# Fitting a minibinder to a bacterial RidA family protein

A phenylalanine stands out from a helix of the target, a bacterial RidA family protein, amid glutamates and lysines and beside an acidic loop. An 86-residue minibinder lays its β-strands across this site.

Target: MSSHELRKTVFSPSPWENKMGYSRGKRVGNQIFIAGCVASDGDGNVIGENAYEQTLFIIEKIEKYLKELGTELTDVVSTVTHLTDFEHFDDYCRAFNEKFGDIRPVNTTIAVKSMVKPEHYVEITTIAIDSK

Starting binder: DVVVSLSDDEEEDELYVVLESKDPEKIFEVIEEIARKRFKNVKFYKSLKDGLFFVVGKDGAHGYSYLKLNDEGYFVLEIRIRRRRR

Predicted starting complex, target first:
């Protein structure tokens, strides 16, 4: 018999969460939602010099928040990826496949005009369902 | 100085390290040296303020962790550095 919290919220050091009024992650029942993550540390420094490295860091960050919300990367069912340019696609795909290749969540990947920082090439928004 | 517990699983291509010290900068120095020895062409991103440590190599080796403070006042970094899943 699994147990899980009915509602739980997590925050990150990102100043945008307080400025805009949103959460890093939220669990409602067995559903877990992680806000779009970019490759930033707690001070806003960009982590990773290309989309491959940025995507690996992003997915590690997502996994951390999933565990704080009582689940794990294998429970991810849906991802939405924003790239700043499809020149980043191959590097992004390589990292994504290395982390998600056996999990196989659904995915939408599109290019957008920009992100807040021009050095961020990738943003991933994630939904997980805790099936325990 | 820095107490190190290290486990190297060559079949899973995974290095597991636990480092403990009163000096968090020394923890980062030691783990960087360990990672460079085990994985080629790695880079490090770290923050003493947040306790963040991230390592990434061109061949897919990567690890992510953060410093914690234990009850005895020692900083502890527990990290798995692995190269792509099998």
């Amino acid at each position: 018999m699994s147990s899980h919290e009915l509602r739980k919220t997590v925050f990150s050091p990102s100043p945008w969460e307080n400025k805009m009024g949103y959460s890093r992650g939220k669990r409602v029942g067995n559903q877990i939602f992680i806000a779009g993550c970019v490759a930033s540390d707690g001070d806003g420094n960009v982590i990773g010099e290309n989309a491959y490295e940025q995507t690996l860091f992003i997915i590690e960050k997502i996994e951390k928040y999933l565990k704080e919300l009582g689940t794990e990367l294998t429970d991810v069912v849906s991802t939405v990826t924003h790239l700043t340019d499809f020149e980043h696609f191959d590097d992004y795909c390589r990292a994504f496949n290395e982390k998600f290749g056996d999990i196989r969540p659904v995915n939408t990947t599109i290019a957008v005009k920009s992100m807040v920082k021009p050095e961020h090439y990738v943003e991933i928004t994630t939904i997980a369902i805790d099936s325990k | 100085d820095v107490v190190v517990s290290l486990s190297d699983d060559e079949e899973e291509d995974e290095l597991y390290v636990v480092l403990e010290s009163k000096d968090p900068e020394k923890i980062f120095e030691v783990i960087e040296e360990i990672a460079r020895k085990r994985f080629k062409n790695v880079k490090f991103y770290k923050s003493l303020k947040d306790g963040l440590f991230f390592v990434v190599g061109k061949d897919g080796a990567h690890g992510y962790s953060y410093l914690k403070l234990n009850d005895e006042g020692y900083f502890v970094l527990e990290i798995r550095i692995r190269r792509r899943r099998r």

Every structure and binding outcome here is a computed prediction, not a measurement. Each variant is built on the best design so far and compared with it, and only improvements carry forward. Residues belong to the binder unless assigned to the target.

## 1. Position 50

The variant with glutamine in place of Asp50 is predicted to be an improved binder. The aspartate hydrogen-bonds to the backbone of target Gly42 but sits near the like charges of target Asp41 and Asp43. Neutral glutamine probably relieves that repulsion, while resting against target Pro13 and hydrogen-bonding to target Asp43. Gln50 carries forward.

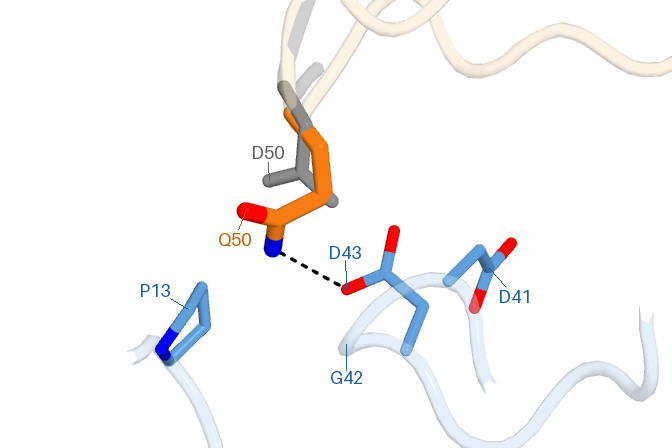
Glutamine in place of Asp50 near target Pro13, Asp41, Gly42 and Asp43, with the old side chain gray, the new one orange and target residues blue. The close-ups each come from a single predicted structure, whose polar contacts are dashed; only those that persist from model to model count as bonds in the text.

## 2. Position 84

Engineered into the best design so far, lysine in place of Arg84 leaves predicted binding about the same. The arginine has no lasting partner here, whereas lysine forms a salt bridge with target Asp102. An ion pair from a flexible loop may simply be worth little.

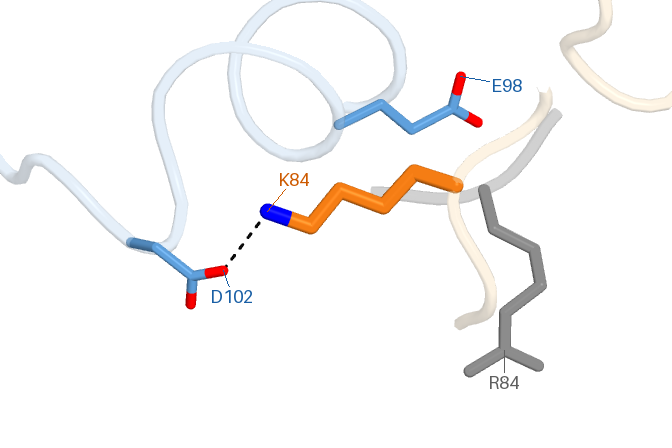
Lysine in place of Arg84, with target Glu98 and Asp102.

## 3. Positions 43 and 56

With arginine in place of both Lys43 and Val56, the modeled grip is far looser. Lys43 normally forms salt bridges with target Glu49 and Glu53, and Val56 lies against the latter. The variant cannot be placed reliably, so neither substitution can be singled out.

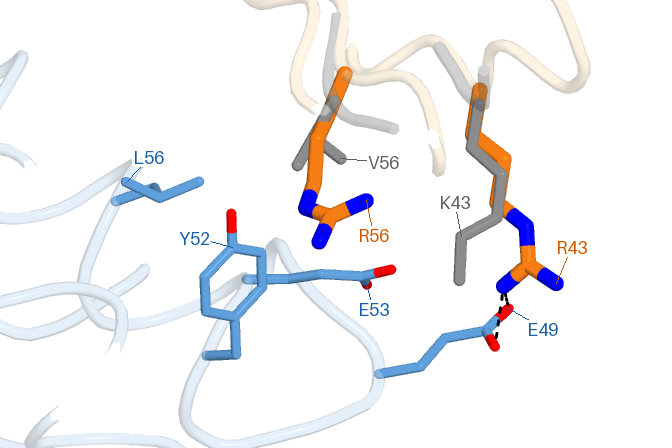
Arginines in place of Lys43 and Val56, with target Glu49, Tyr52, Glu53 and Leu56.

## 4. Positions 62, 64 and 86

Given asparagine in place of His62, histidine in place of Tyr64 and lysine in place of Arg86, binding is expected to fall sharply. Asn62 still touches target Leu56 but lacks the histidine's hydrogen bonds to target Glu60 and Lys99. His64 hydrogen-bonds to target Glu60 but gives up the tyrosine's packing against target Phe57, Lys61 and Lys64. Position 86 has no stable contact either way, so the smaller side chains at 62 and 64 are the likelier cause.

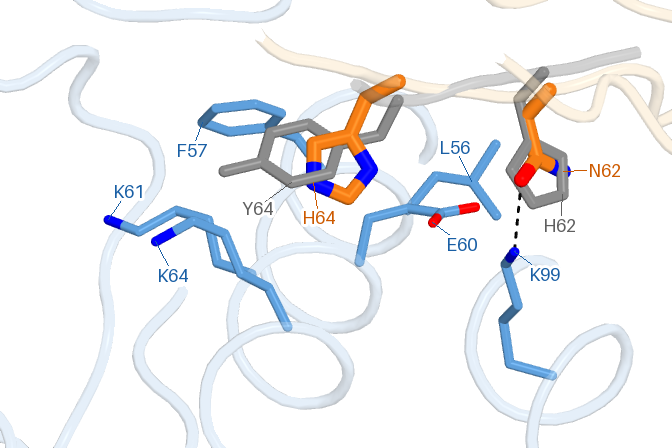
Asparagine in place of His62 and histidine in place of Tyr64, with target Leu56, Phe57, Glu60 and Lys99.

## 5. Position 49

Swapped in, arginine in place of Lys49 hardly alters predicted binding. Both form a salt bridge with target Asp43, suggesting that either positive side chain serves.

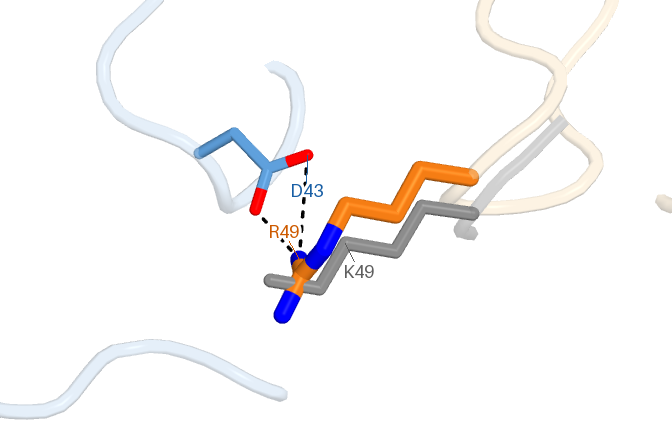
Arginine in place of Lys49, with target Asp43.

## 6. Position 45

The variant with methionine in place of Tyr45 is predicted to be a badly compromised binder. Methionine still lies against target Ile47 and Gly48, but loses the hydrogen bonds to target Glu53 and the backbone of target Glu49. Hydrophobic contact alone seems insufficient.

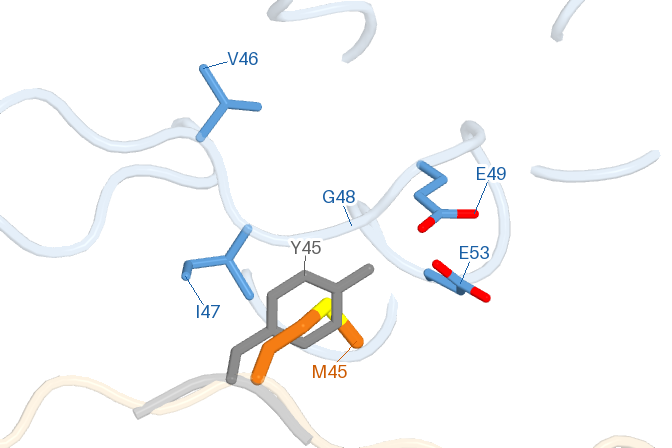
Methionine in place of Tyr45, with target Ile47, Gly48, Glu49 and Glu53.

## 7. Position 45

Putting arginine in place of Tyr45 greatly loosens predicted binding. No dependable bound structure emerges. Arginine can donate hydrogen bonds, but its flexible, charged chain probably cannot replace a flat ring against target Ile47 and Gly48.

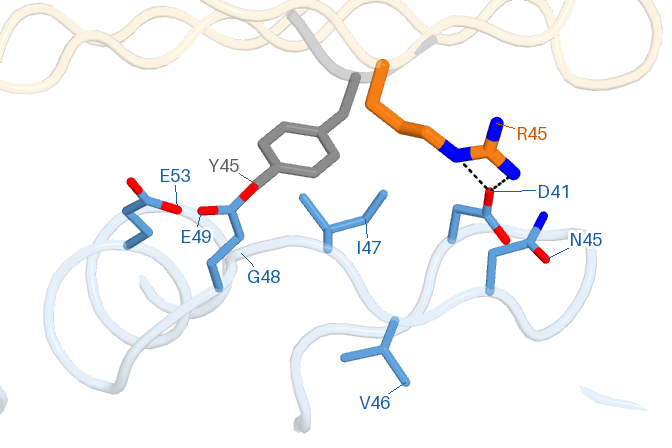
Arginine in place of Tyr45, with target Ile47, Gly48, Glu49 and Glu53.

## 8. Position 54

With alanine in place of Phe54, the modeled grip is much weaker. The phenylalanine nestles among target Ile47, Leu56 and Phe57, the site's hydrophobic patch. The variant has no trustworthy placement, but a methyl group would presumably leave that patch uncovered.

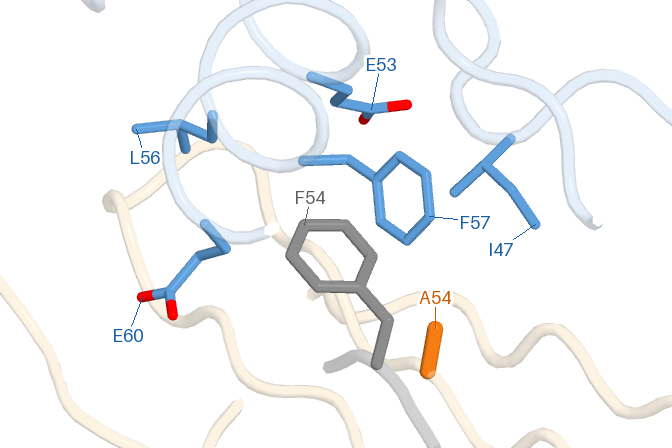
Alanine in place of Phe54, with target Ile47, Leu56 and Phe57.

## 9. Position 54

Given isoleucine in place of Phe54, binding is expected to drop steeply. The bound arrangement is again uncertain. Isoleucine is hydrophobic and suits a strand, so the patch likely needs the ring's reach and shape too.

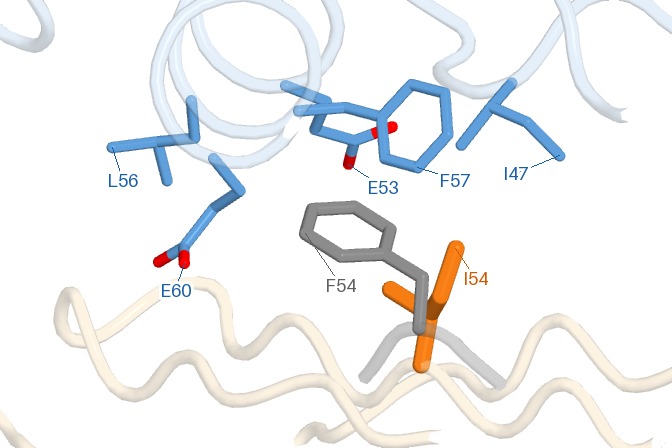
Isoleucine in place of Phe54, with target Ile47, Leu56 and Phe57.

## 10. Positions 12, 50 and 52

Introducing phenylalanine in place of Glu12 and aspartate in place of both Gln50 and Leu52 impairs predicted binding. Position 12 remains unengaged. Both aspartates form salt bridges with target Lys61, but the glutamine's contacts with target Pro13 and Asp43 vanish, as does the leucine's packing against target Asp41 and Phe57. His62 also loses its hydrogen bonds. The new ion pairs apparently cannot repay these losses and the added negative charge beside an acidic loop.

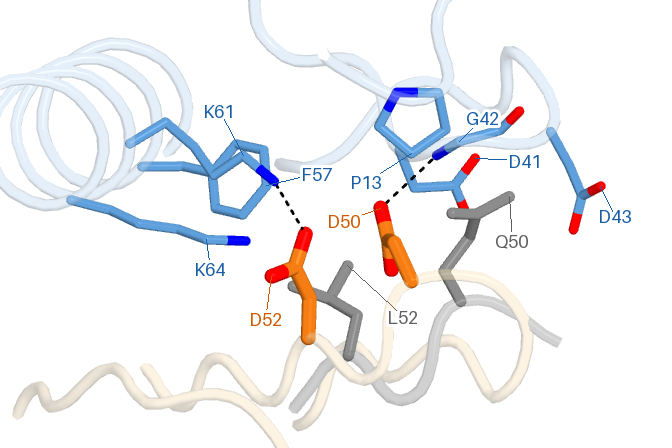
Aspartates in place of Gln50 and Leu52, with target Asp41, Asp43, Phe57 and Lys61.

## 11. Positions 49, 56 and 86

The variant with methionine in place of Lys49, isoleucine in place of Val56 and glutamate in place of Arg86 is predicted to be a far poorer binder. Met49 only grazes target Asp43, forfeiting the salt bridge. Ile56 adds contact with target Leu56, while Tyr45 loses its hydrogen bond to target Glu53. Glu86 finds no partner but makes the binder more negative toward an acidic site. Any of these could contribute.

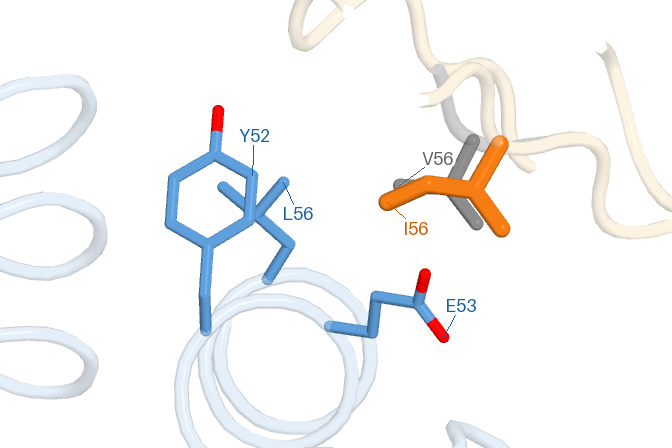
Isoleucine in place of Val56, with target Tyr52, Glu53 and Leu56.

## 12. Positions 43 and 54

Combining arginine in place of Lys43 with histidine in place of Phe54 severely loosens predicted binding. No reliable complex is modeled. Variants 8 and 9 cast suspicion on histidine, a smaller, polar ring facing the hydrophobic patch, though this pair does not isolate it.

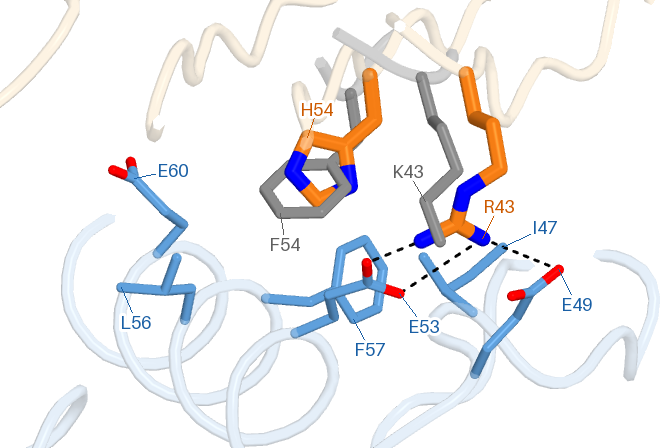
Arginine in place of Lys43 and histidine in place of Phe54, with target Ile47, Glu49, Glu53 and Phe57.

## 13. Position 86

With glutamine in place of Arg86, the modeled grip is neither appreciably tighter nor looser. Neither residue holds onto the target. Nearby Arg84 gains packing and a backbone hydrogen bond with target Glu98, without evident benefit.

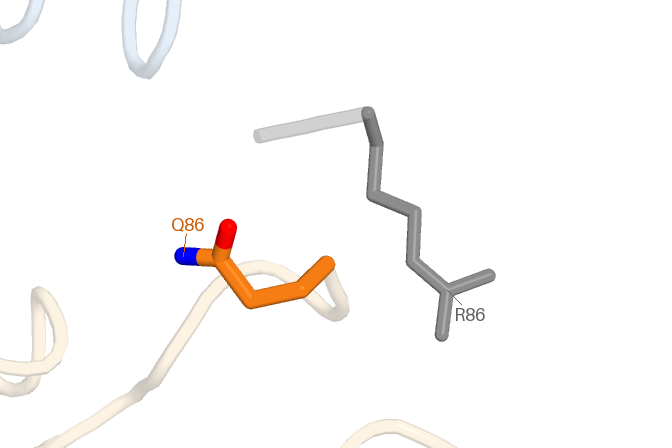
Glutamine in place of Arg86, with the old binder overlaid on the new pose and no target residue close enough to draw.

## 14. Position 86

Given methionine in place of Arg86, binding is expected to stay roughly level. Methionine makes no persistent contact either, so this terminal position seems able to spare its positive charge.

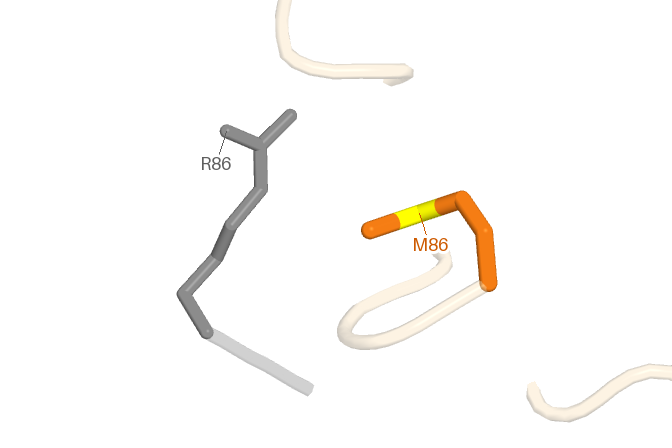
Methionine in place of Arg86, with the old binder overlaid on the new pose and no target residue within drawing range.

## 15. Position 45

Swapped in, leucine in place of Tyr45 heavily impairs predicted binding. The binder's position becomes uncertain. Like methionine and arginine, leucine lacks tyrosine's pairing of a flat ring with a hydroxyl, which probably suits the target loop at Ile47 and Gly48.

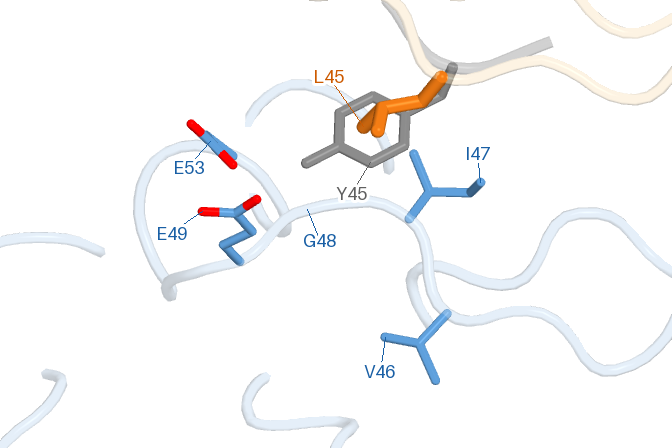
Leucine in place of Tyr45, with target Ile47, Gly48, Glu49 and Glu53.

## 16. Positions 52, 64 and 66

The variant with tyrosine in place of Leu52, phenylalanine in place of Tyr64 and tryptophan in place of Tyr66 is predicted to be a greatly improved binder. The binder's Tyr52 keeps the leucine's contacts, reaches target Ile47 and hydrogen-bonds to target Asp41. Phe64 stays against target Phe57 and Glu60 but releases target Lys61 and Lys64. Trp66 covers both lysines, where tyrosine touched only the latter. His62 trades its hydrogen bonds to target Glu60 and Lys99 for one to target Glu98.

Broad rings plausibly suit both the hydrophobic patch and the lysines' carbon chains, although no single substitution can take the credit. All three carry forward.

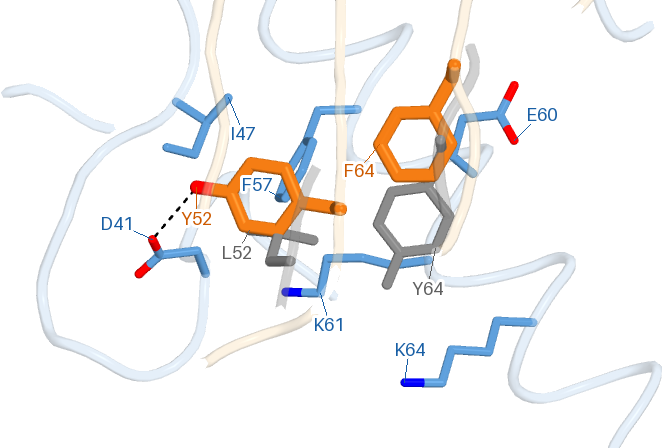
Tyrosine in place of Leu52 and phenylalanine in place of Tyr64, with target Asp41, Ile47, Phe57 and Glu60.

## 17. Positions 43 and 61

Introducing arginine in place of Lys43 and valine in place of Ala61 tightens predicted binding. Arg43 keeps the salt bridges to target Glu49 and Glu53, and position 61 has no steady contact before or after. Tyr45 swaps its hydrogen bond to target Glu53 for one to the backbone of target Gly48. His62 gains contact with target Tyr52, while the binder's Tyr52 leaves target Ile47.

These shifts do not clearly explain the gain, though valine may steady its strand. Both substitutions carry forward, which suggests that arginine's companions caused the losses in variants 3 and 12.

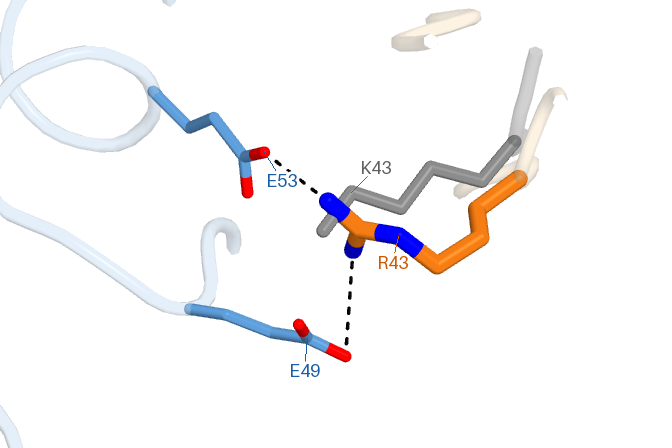
Arginine in place of Lys43, with target Glu49 and Glu53.

## 18. Positions 54 and 56

With tyrosine in place of Phe54 and arginine in place of Val56, the modeled grip is far looser. Tyr54 hydrogen-bonds to the backbone of target Glu53 but loses target Leu56. Arg56 forms a salt bridge with target Glu53, yet Tyr45 and His62 lose their hydrogen bonds to target Gly48 and Glu98, respectively. The added bulk and polarity may disturb a close fit. Arg56 also appears in variant 3, but never alone.

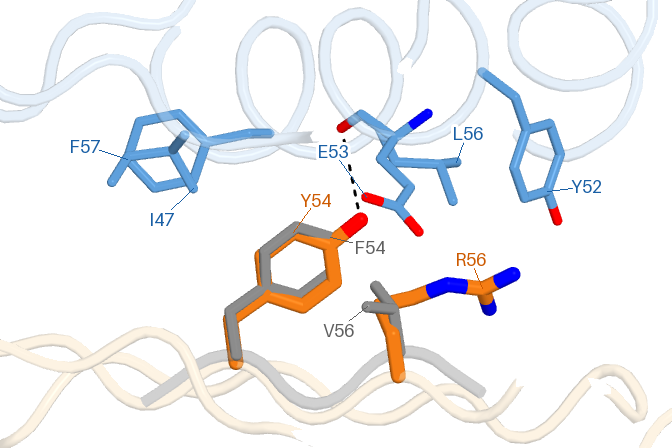
Tyrosine in place of Phe54 and arginine in place of Val56, with target Ile47, Glu53, Leu56 and Phe57.

## What this target wants

Variant 17 is the best design overall, with a confidently modeled interface and far better predicted binding than the start. It carries Arg43, Gln50, Tyr52, Val61, Phe64 and Trp66.

Final binder: DVVVSLSDDEEEDELYVVLESKDPEKIFEVIEEIARKRFKNVRFYKSLKQGYFFVVGKDGVHGFSWLKLNDEGYFVLEIRIRRRRR

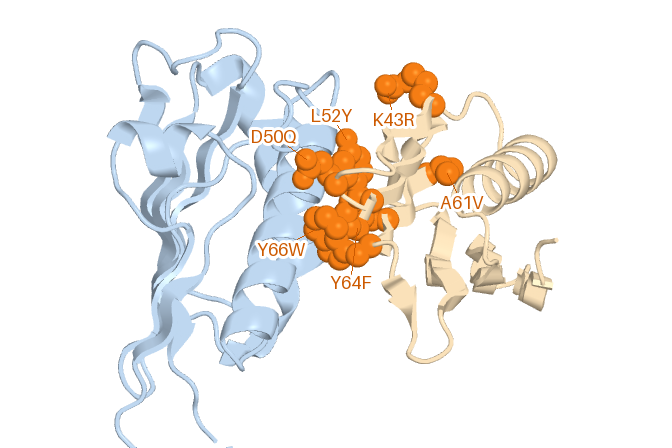
The final complex, with the target pale blue, the binder pale orange and side chains that differ from the start as orange spheres.

The predictions favor an aromatic center: Phe54 on target Ile47, Leu56 and Phe57, and Tyr45 along the target's Ile47–Gly48 loop. Every replacement tried at either position comes with a large predicted loss. As a group, Tyr52, Phe64 and Trp66 extend the coverage across the target's Phe57 and neighboring lysines, with His62 and compact Val56 alongside.

Around that center, the predictions favor positive side chains at 43 and 49, facing target Glu49, Glu53 and Asp43, and neutral glutamine at 50. Positions 84 and 86 appear more forgiving. They argue against acids at 50 and 52 and, more tentatively, arginine at 56 or smaller side chains at 62 and 64. Above all, avoid trading a well-seated ring for a salt bridge or a merely hydrophobic side chain.